Scientist: The target is the toxin HigB-2: MKFKTTSVFDKRIKKLLTEEEHTQMRQALADNPGFGVVMKNTGGVRKLRWAVGKKGKSGGARIIYYWHNAETENDEIYLLFAFLKKEQDNLTGKQKVELKKFIESEYKYEQDNE

The starting nanobody, numbered sequentially along its chain: EVQLVESGGGLVQAGGSLRLSCAASGFSLRYANTTWYRQAPGKEREWVAAILVIDITFYADSVKGRFTISRDNSKNTVYLQMNSLKPEDTAVYYCNVDRGLRRSGEFDYWGQGTQVTVSS

Predicted structure:
């Protein structure tokens, strides 16, 4: 299993999860890349709910990721964003459209002038 | 080539407001994540606010409710509206842009910064 991250994800996840929680989350995805729920109209982007326990500020983290099914021996998981439920619980329709465009830009490469 | 130019900094009284701009050339901010950072003398650079490609925004606790980040794709510019400024907001403010992937250094760019000074 190959993991890729955005810089925003890396900066954010250090504030949301302990090192142990982060390792457990990655292991859960390595064991089952389909664990998160596919969000409609996003081109296959998934939302994973993950517990954040230590400070009593429960509400859970939301991990936004894309599972790219390689035809070869290695799947790829792209960890895109992480946020708390209190920051935003659900994406709007407009946000889902923009997320779909983002994934198409990164994996489908239809636009050359970027 | 990619260029980021911050502007809008200056000297302002406590309680005042400023709007910073981060204008990009050489790529489109529509397909990028933009983050504002700040650094006061002798301190580590700290993140302030971020706007993602999907228009989700994040704020540091120290600025929530006072600062607002936004993007104008027609001008290829990200803004930081800073209200109710405090002396502790004094810093050089930098914008940072990446394309949402950590594959290439050419998509992780920084501007030169703009000075914000808040007097008491």
């Amino acid at each position: 299993m190959k993991f890729k991250t955005t810089s925003v994800f890396d900066k954010r996840i250090k504030k949301l999860l302990t090192e142990e929680e982060h390792t457990q989350m990655r292991q859960a995805l390595a064991d089952n890349p389909g664990f998160g729920v596919v969000m409609k109209n996003t081109g296959g982007v998934r939302k994973l709910r993950w517990a954040v326990g230590k400070k009593g500020k429960s509400g859970g983290a939301r991990i936004i990721y894309y599972w790219h099914n390689a035809e070869t021996e290695n799947d790829e998981i792209y960890l895109l964003f992480a946020f708390l439920k209190k920051e935003q619980d659900n994406l709007t329709g407009k946000q889902k459209v923009e997320l779909k465009k983002f994934i198409e830009s990164e994996y489908k490469y239809e636009q050359d002038n970027e | 080539e990619v260029q980021l130019v911050e502007s809008g900094g200056g000297l302002v009284q406590a309680g005042g407001s400023l709007r910073l701009s981060c204008a990009a050339s050489g790529f489109s901010l529509r397909y990028a994540n933009t983050t504002w950072y700040r650094q006061a003398p002798g301190k580590e650079r700290e993140w302030v606010a971020a706007i993602l490609v999907i228009d989700i925004t994040f704020y540091a606790d120290s600025v929530k409710g006072r600062f607002t980040i936004s993007r104008d794709n027609s001008k290829n510019t990200v803004y930081l509206q800073m209200n109710s400024l405090k002396p502790e907001d004094t810093a050089v403010y930098y914008c940072n842009v990446d394309r949402g992937l950590r594959r290439s250094g050419e998509f992780d760019y920084w501007g030169q910064g703009t000075q914000v000074t808040v007097s008491s």

Colleague: All structures and binding outcomes here are computed predictions, with no measurements behind them.

Scientist: The first design changes binder Phe58 to Trp, Asn96 to Asp and Asp98 to Tyr. Phe58, in CDR2, rests on target Arg12, Phe83 and Glu87, while Asn96 and Asp98, in CDR3, hydrogen-bond to target Lys11 and Ser7 respectively. Is binding preserved, improved or reduced?

Colleague: Greatly reduced, by prediction. No reliable binding arrangement emerges, so no single edit can be blamed. The starting design remains the template, the best so far and the base for further edits.

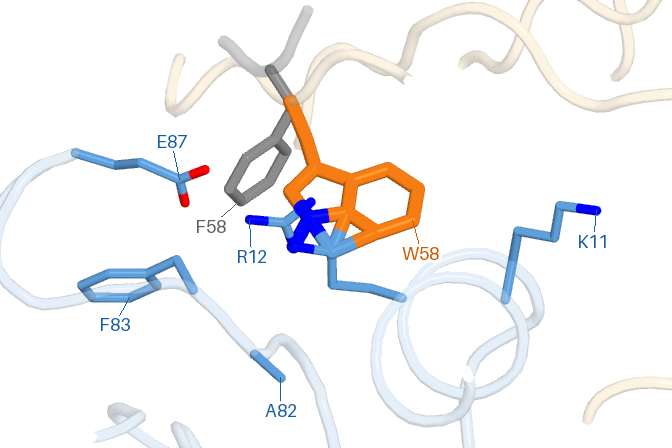
Phe58 to Trp, with the old side chain gray, the new one orange, and target residues including Arg12, Phe83 and Glu87 blue. In every panel, a dashed line is a polar contact in that particular model; the text follows the consensus of the predictions, so the two can differ.

Scientist: Binder Val53, in CDR2, touches target Phe102. How does Val53 to Phe compare with the template?

Colleague: It is predicted to outperform the template, and replaces it. The ring reaches target Phe81 and Leu99 as well as Phe102, probably filling a hydrophobic patch too wide for valine. Binder Tyr31 also gains contact with target Lys101 and Phe102.

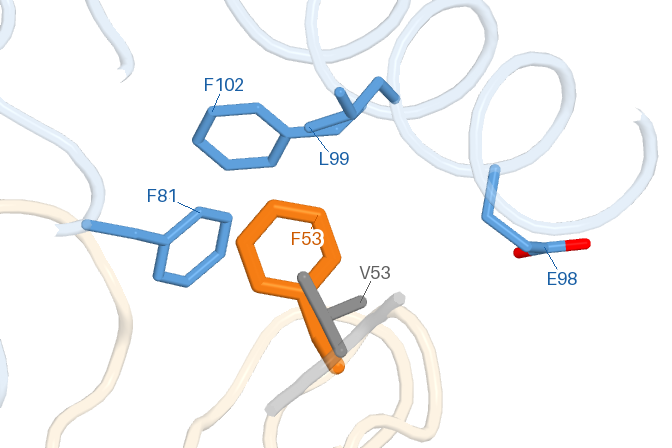
Val53 to Phe, with target Phe81, Leu99 and Phe102.

Scientist: Binder Asp98 now lies against target Thr6 and Ser7, hydrogen-bonding to the backbone of Ser7 and Val8. Is Asp98 to Ile deleterious?

Colleague: Yes, it is predicted to be. Isoleucine only grazes target Ser7. The carboxylate probably caps exposed backbone amides at the start of that helix, which a hydrocarbon cannot do.

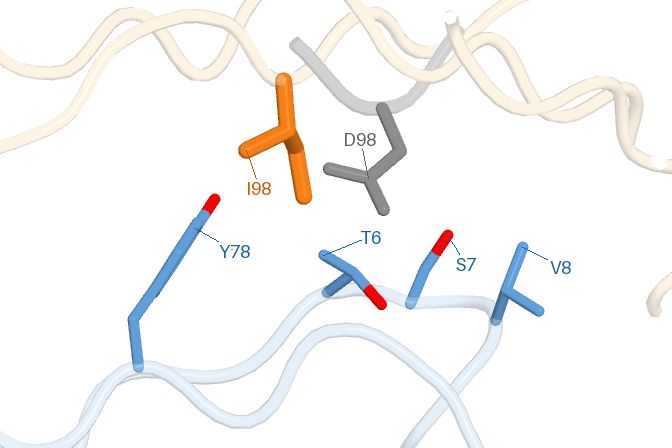
Asp98 to Ile, with target Thr6, Ser7 and Val8.

Scientist: Binder Asn33, in CDR1, touches target Val8, and Leu52, in CDR2, touches target Val8 and Phe81. What happens to binding following Asn33 to Trp with Leu52 to Met?

Colleague: Predicted binding is reduced. Both keep those partners and tryptophan adds target Thr6, but binder Phe53 leaves target Phe81 and binder Tyr31 leaves target Lys101. The extra bulk may displace its neighbours, though the edits cannot be separated.

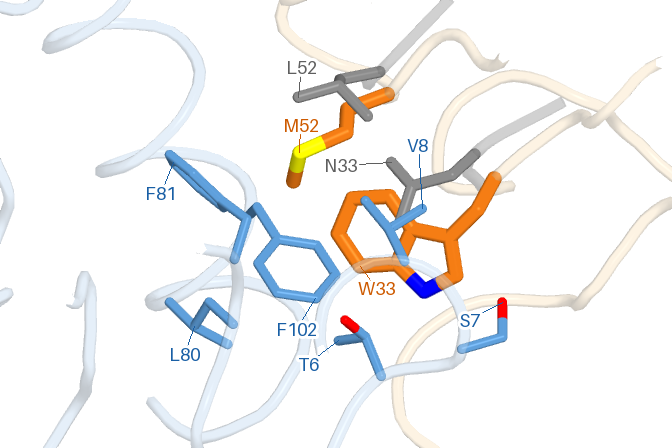
Asn33 to Trp and Leu52 to Met, with target Thr6, Val8 and Phe81.

Scientist: Binder Ile56, in CDR2, leans on target Gln88 and Gln95. How does Ile56 to Asp compare in affinity?

Colleague: It is expected to fall far short of the template, and no dependable complex is found. Placing a charge near target Leu91 probably costs hydration with nothing to repay it.

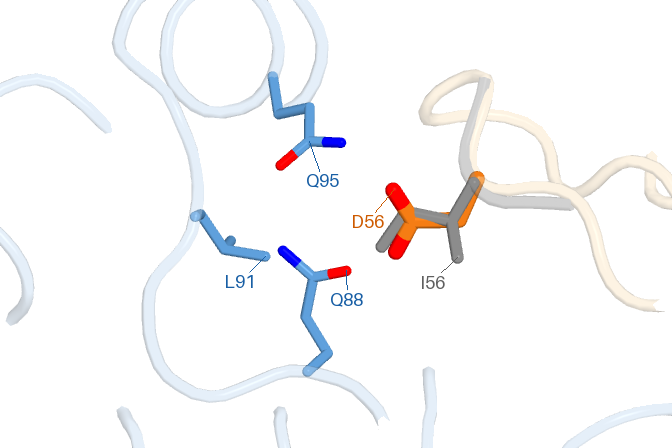
Ile56 to Asp, overlaid on the earlier design's pose, with target Gln88, Leu91 and Gln95.

Scientist: Binder Tyr31, in CDR1, sits against target Lys101, Phe102 and Ser105. Does Tyr31 to Phe harm binding?

Colleague: No; it is computed to be advantageous, and joins the template. The ring keeps the same partners, and the backbone of binder Gly100 gains a hydrogen bond to target Tyr78. The ring seems to do the work here, and may be easier to bury without its hydroxyl.

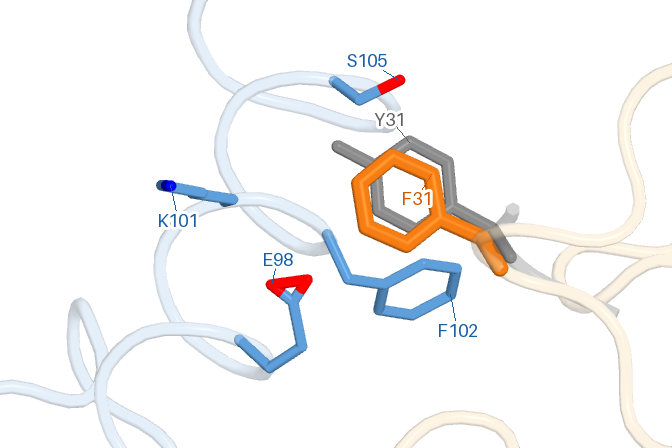
Tyr31 to Phe, with target Lys101, Phe102 and Ser105.

Scientist: Next come binder Asn33 to Met, Leu52 to Phe, Asn96 to Leu and Arg102 to Ser. Asn33 and Leu52 share target Val8, and Leu52 also meets target Phe81. In CDR3, Asn96 brushes target Ser7 and Arg102 brushes target Lys4. Is binding preserved, improved or reduced?

Colleague: Sharply reduced in the prediction, with the binder shifting position. Met33 adds target Thr6, Phe52 loses target Val8, Leu96 has no lasting partner, and Ser102 grazes target Glu106. Enlarging binder positions 33 and 52 may again crowd the interface, but no edit is isolated.

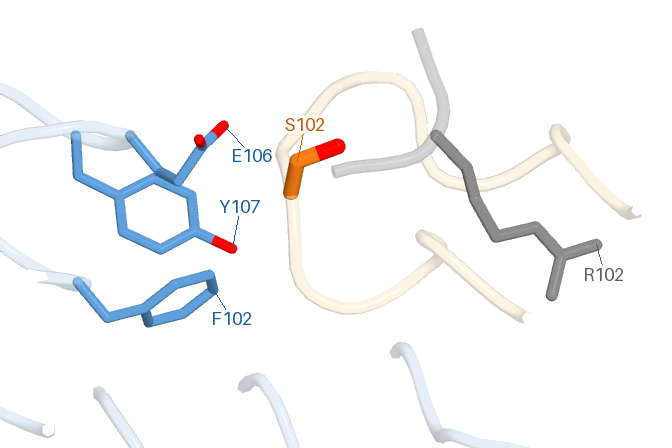
Arg102 to Ser, with the old binder overlaid on the new pose beside target Phe102, Glu106 and Tyr107.

Scientist: Consider binder Ile54 to Phe, Phe58 to Leu, Gly100 to Val and Leu101 to Ser. In CDR2, Ile54 contacts target Phe81, Leu91, Gln95, Glu98 and Leu99, and Phe58 meets target Arg12, Phe83 and Glu87. In CDR3, Gly100 bonds to target Tyr78, and Leu101 skims target Lys4, Tyr78 and Glu106. How does this design compare?

Colleague: It outperforms the template in predicted affinity, and all four edits carry forward. Phe54 occupies much the same hydrophobic patch, and Leu58 meets target Arg12 and Phe81. Val100 nestles against target Thr6, Tyr78 and Phe102, while Ser101 hydrogen-bonds to target Glu106 and, through its backbone, Tyr78. A closer CDR3 fit may outweigh the lost salt bridge between binder Arg30 and target Glu98, though the credit belongs to the set.

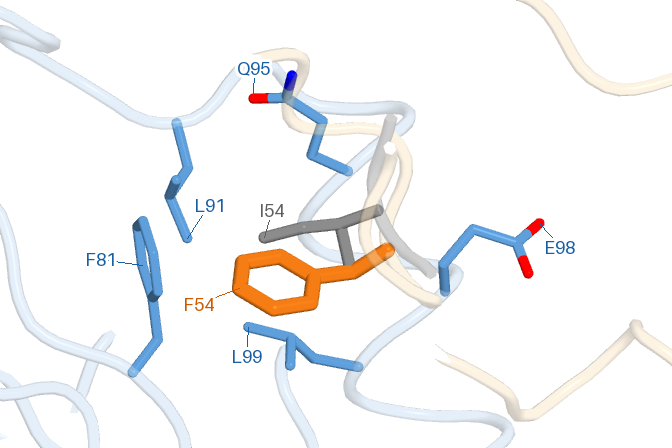
Ile54 to Phe, with target Phe81, Leu91, Glu98 and Leu99.

Scientist: Binder Ile56 now touches target Phe81, Gln88 and Leu91, while binder Thr57 and Arg99 have no consistent partners. Is combining Ile56 to Leu, Thr57 to Pro and Arg99 to Ser deleterious?

Colleague: No; it is predicted to help, and becomes the template. Leu56 trades target Leu91 for Gln95, which Pro57 grazes, and Ser99 stays unengaged. Binder Arg103 gains a hydrogen bond to the backbone of target Ser105. Proline might steady CDR2, but the contacts offer no clear explanation.

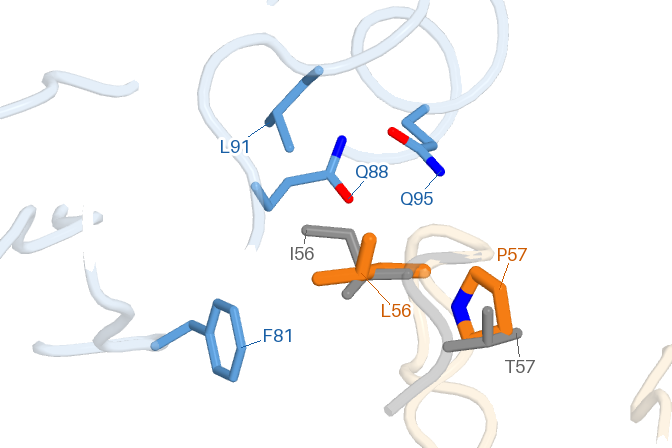
Ile56 to Leu and Thr57 to Pro, with target Phe81, Gln88, Leu91 and Gln95.

Scientist: Binder Phe31 covers target Lys101, Phe102 and Ser105. Is binding preserved, improved or reduced following Phe31 to Thr?

Colleague: Modelled binding is greatly reduced. Threonine touches target Phe102 and Glu106 but gives up Lys101 and Ser105, and binder Val100 loses its hold on target Tyr78 and Phe102. A small polar side chain probably cannot replace a broad ring against this helix.

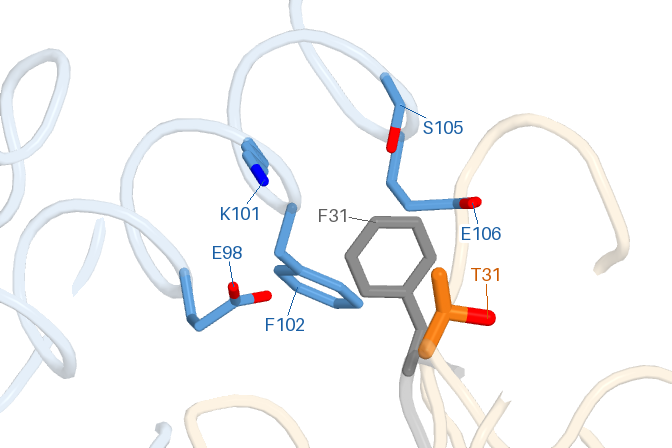
Phe31 to Thr, with target Lys101, Phe102, Ser105 and Glu106.

Scientist: Binder Thr35, in CDR1, makes no sustained contact with the target. How does Thr35 to Phe compare?

Colleague: It matches the template closely in predicted affinity and is not kept. The ring finds no partner either, which probably explains the indifference.

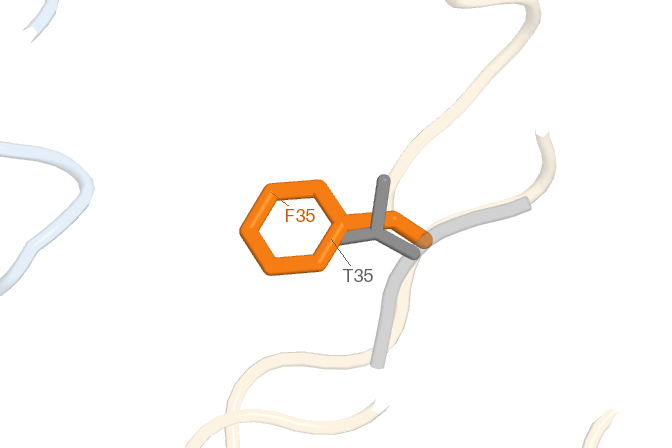
Thr35 to Phe, with no target residue near enough to draw.

Scientist: Now binder Phe54 to Ile, Arg103 to Asn and Glu106 to Asp. Phe54 touches target Leu91, Glu98 and Leu99. In CDR3, Arg103 bonds to the backbone of target Ser105 and lies along target Glu106 and Tyr109, while the binder's own Glu106 brushes target Lys4. Are these edits deleterious?

Colleague: Yes, severely, by prediction. Ile54 adds target Phe81 and Gln95, but Asn103 only skims target Ser105 and Glu106, and Asp106 has no stable partner. Losing arginine's reach is a plausible cause, although losing the ring may matter too.

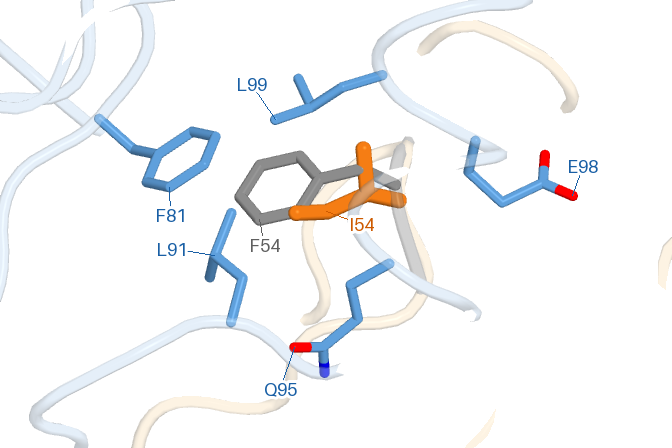
Phe54 to Ile, with target Phe81, Leu91, Gln95 and Leu99.

Scientist: Take binder Pro57 to Asn, Ser101 to Leu, Arg102 to Lys and Arg103 to Val. Pro57 grazes target Gln95, Ser101 and the Arg102 backbone hydrogen-bond to target Glu106, and Arg103 holds target Ser105, Glu106 and Tyr109. What happens to binding?

Colleague: It is predicted to drop steeply. Leu101 meets target Tyr78, Phe102, Glu106 and Tyr107, and Lys102 forms a salt bridge with target Glu76. However, Asn57 is unengaged, Val103 retains only target Glu106, and the hydrogen bonds from binder positions 101 to 103 disappear. The new contacts apparently cannot make up for that polar network.

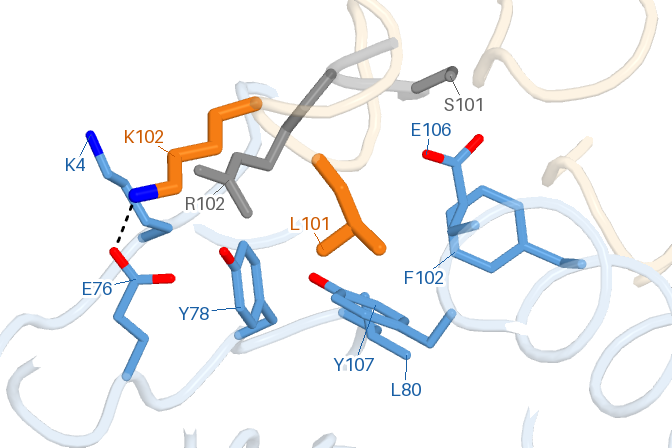
Arg102 to Lys and Ser101 to Leu, with target Glu76, Tyr78, Phe102 and Glu106.

Scientist: Another design has binder Phe54 to Ile, Asp55 to Gly, Asp98 to His and Val100 to Thr. Phe54 rests on target Leu91, Glu98 and Leu99, and the Asp55 backbone bonds to target Gln95. Asp98 bonds to target Ser7, while Val100 touches target Thr6 and Phe102 and bonds to Tyr78. How does it compare?

Colleague: Its computed affinity falls far short of the template's. Ile54 stays in the patch, and His98 and Thr100 still hydrogen-bond to target Ser7 and Tyr78. But Gly55 loses the backbone bond and Thr100 loses valine's nonpolar contacts. Either loss could contribute, as could a more flexible CDR2.

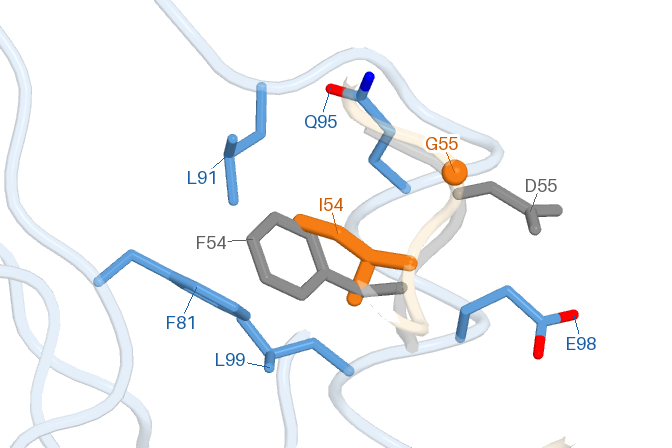
Phe54 to Ile and Asp55 to Gly, with target Leu91, Gln95, Glu98 and Leu99.

Scientist: Binder Leu58 rests against target Phe81. Is Leu58 to Glu deleterious?

Colleague: Yes, predicted binding weakens. Glu58 forms a salt bridge with target Arg12, and others appear elsewhere, but it leaves target Phe81, and binder Tyr37 loses its hydrogen bond to target Lys11. Ion pairs compete with water and may be worth less here than hydrophobic contact.

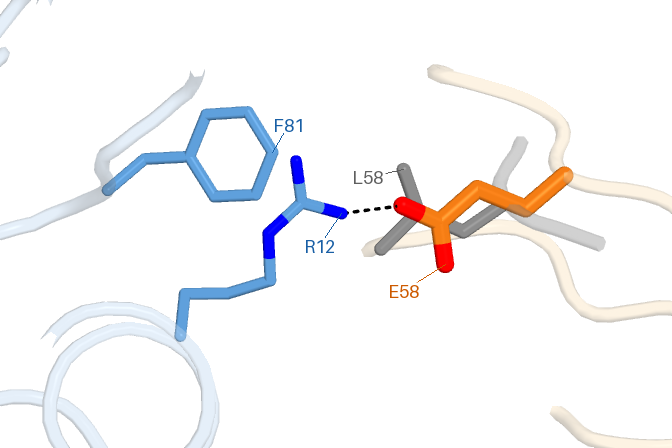
Leu58 to Glu, with target Arg12 and Phe81.

Scientist: Binder Asn33 touches target Val8, and binder Ser101 hydrogen-bonds to target Glu106. Is binding preserved, improved or reduced following Asn33 to Asp with Ser101 to Gln?

Colleague: Improved, by prediction, so both enter the template. Asp33 still touches target Val8, while Gln101 loses the hydrogen bond and merely brushes target Phe102, Ser105 and Glu106. These contacts do not explain the gain.

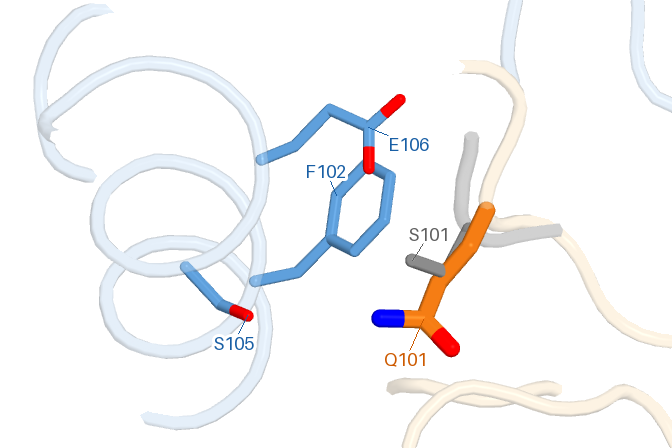
Ser101 to Gln, with target Phe102, Ser105 and Glu106.

Scientist: With binder Asp33 against target Val8, how does Asp33 to Leu compare?

Colleague: It is predicted to fall far below the template. Leucine still touches target Val8, and binder Arg102 now sits near the similarly charged target Lys4. The site seems to prefer a small polar residue, although its direct contacts do not show why.

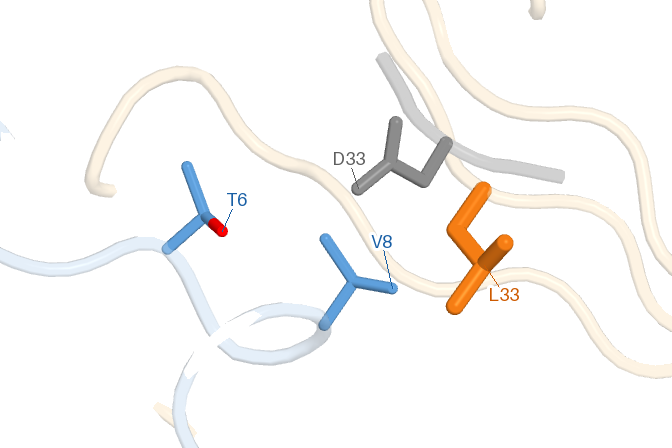
Asp33 to Leu, with target Thr6 and Val8.

Scientist: Which design is best overall?

Colleague: The template that gained Asp33 and Gln101. It also carries Phe31, Phe53, Phe54, Leu56, Pro57, Leu58, Ser99 and Val100. Its interface is modelled with confidence, and its predicted binding is far better than the starting design's.

Its sequence is: EVQLVESGGGLVQAGGSLRLSCAASGFSLRFADTTWYRQAPGKEREWVAAILFFDLPLYADSVKGRFTISRDNSKNTVYLQMNSLKPEDTAVYYCNVDSVQRRSGEFDYWGQGTQVTVSS

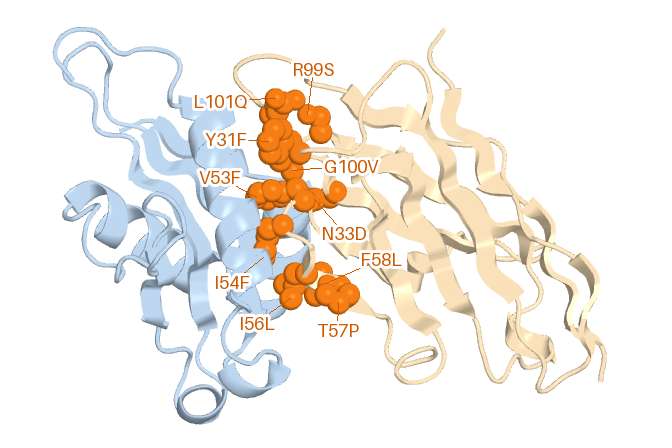
The whole final complex, with the target pale blue, the binder pale orange, and side chains that differ from the start as orange spheres.

Scientist: What does this target want from a binder?

Colleague: The predictions favor a hydrophobic CDR2, with Phe53 and Phe54 flanked by leucines at 52, 56 and 58, covering target Phe81, Leu91, Leu99 and Phe102. They also favor binder Phe31 against the target helix at Lys101 to Ser105. The gains from Phe31 and Phe53 are the clearest, since each was introduced alone.

In CDR3, they favor Asp98 bonding to target Ser7 and, less certainly, Val100 against target Thr6 and Phe102. Long, positive side chains appear to suit the loop's next stretch, where binder Arg102 bonds to the backbone of target Thr5 and binder Arg103 pairs with target Glu73 and Glu76.

They disfavor acidic residues at binder positions 56 and 58, losing the ring at 31, and a hydrophobic residue at 98. Binder position 33 fares best when small and polar, even though the target residue it touches is a valine.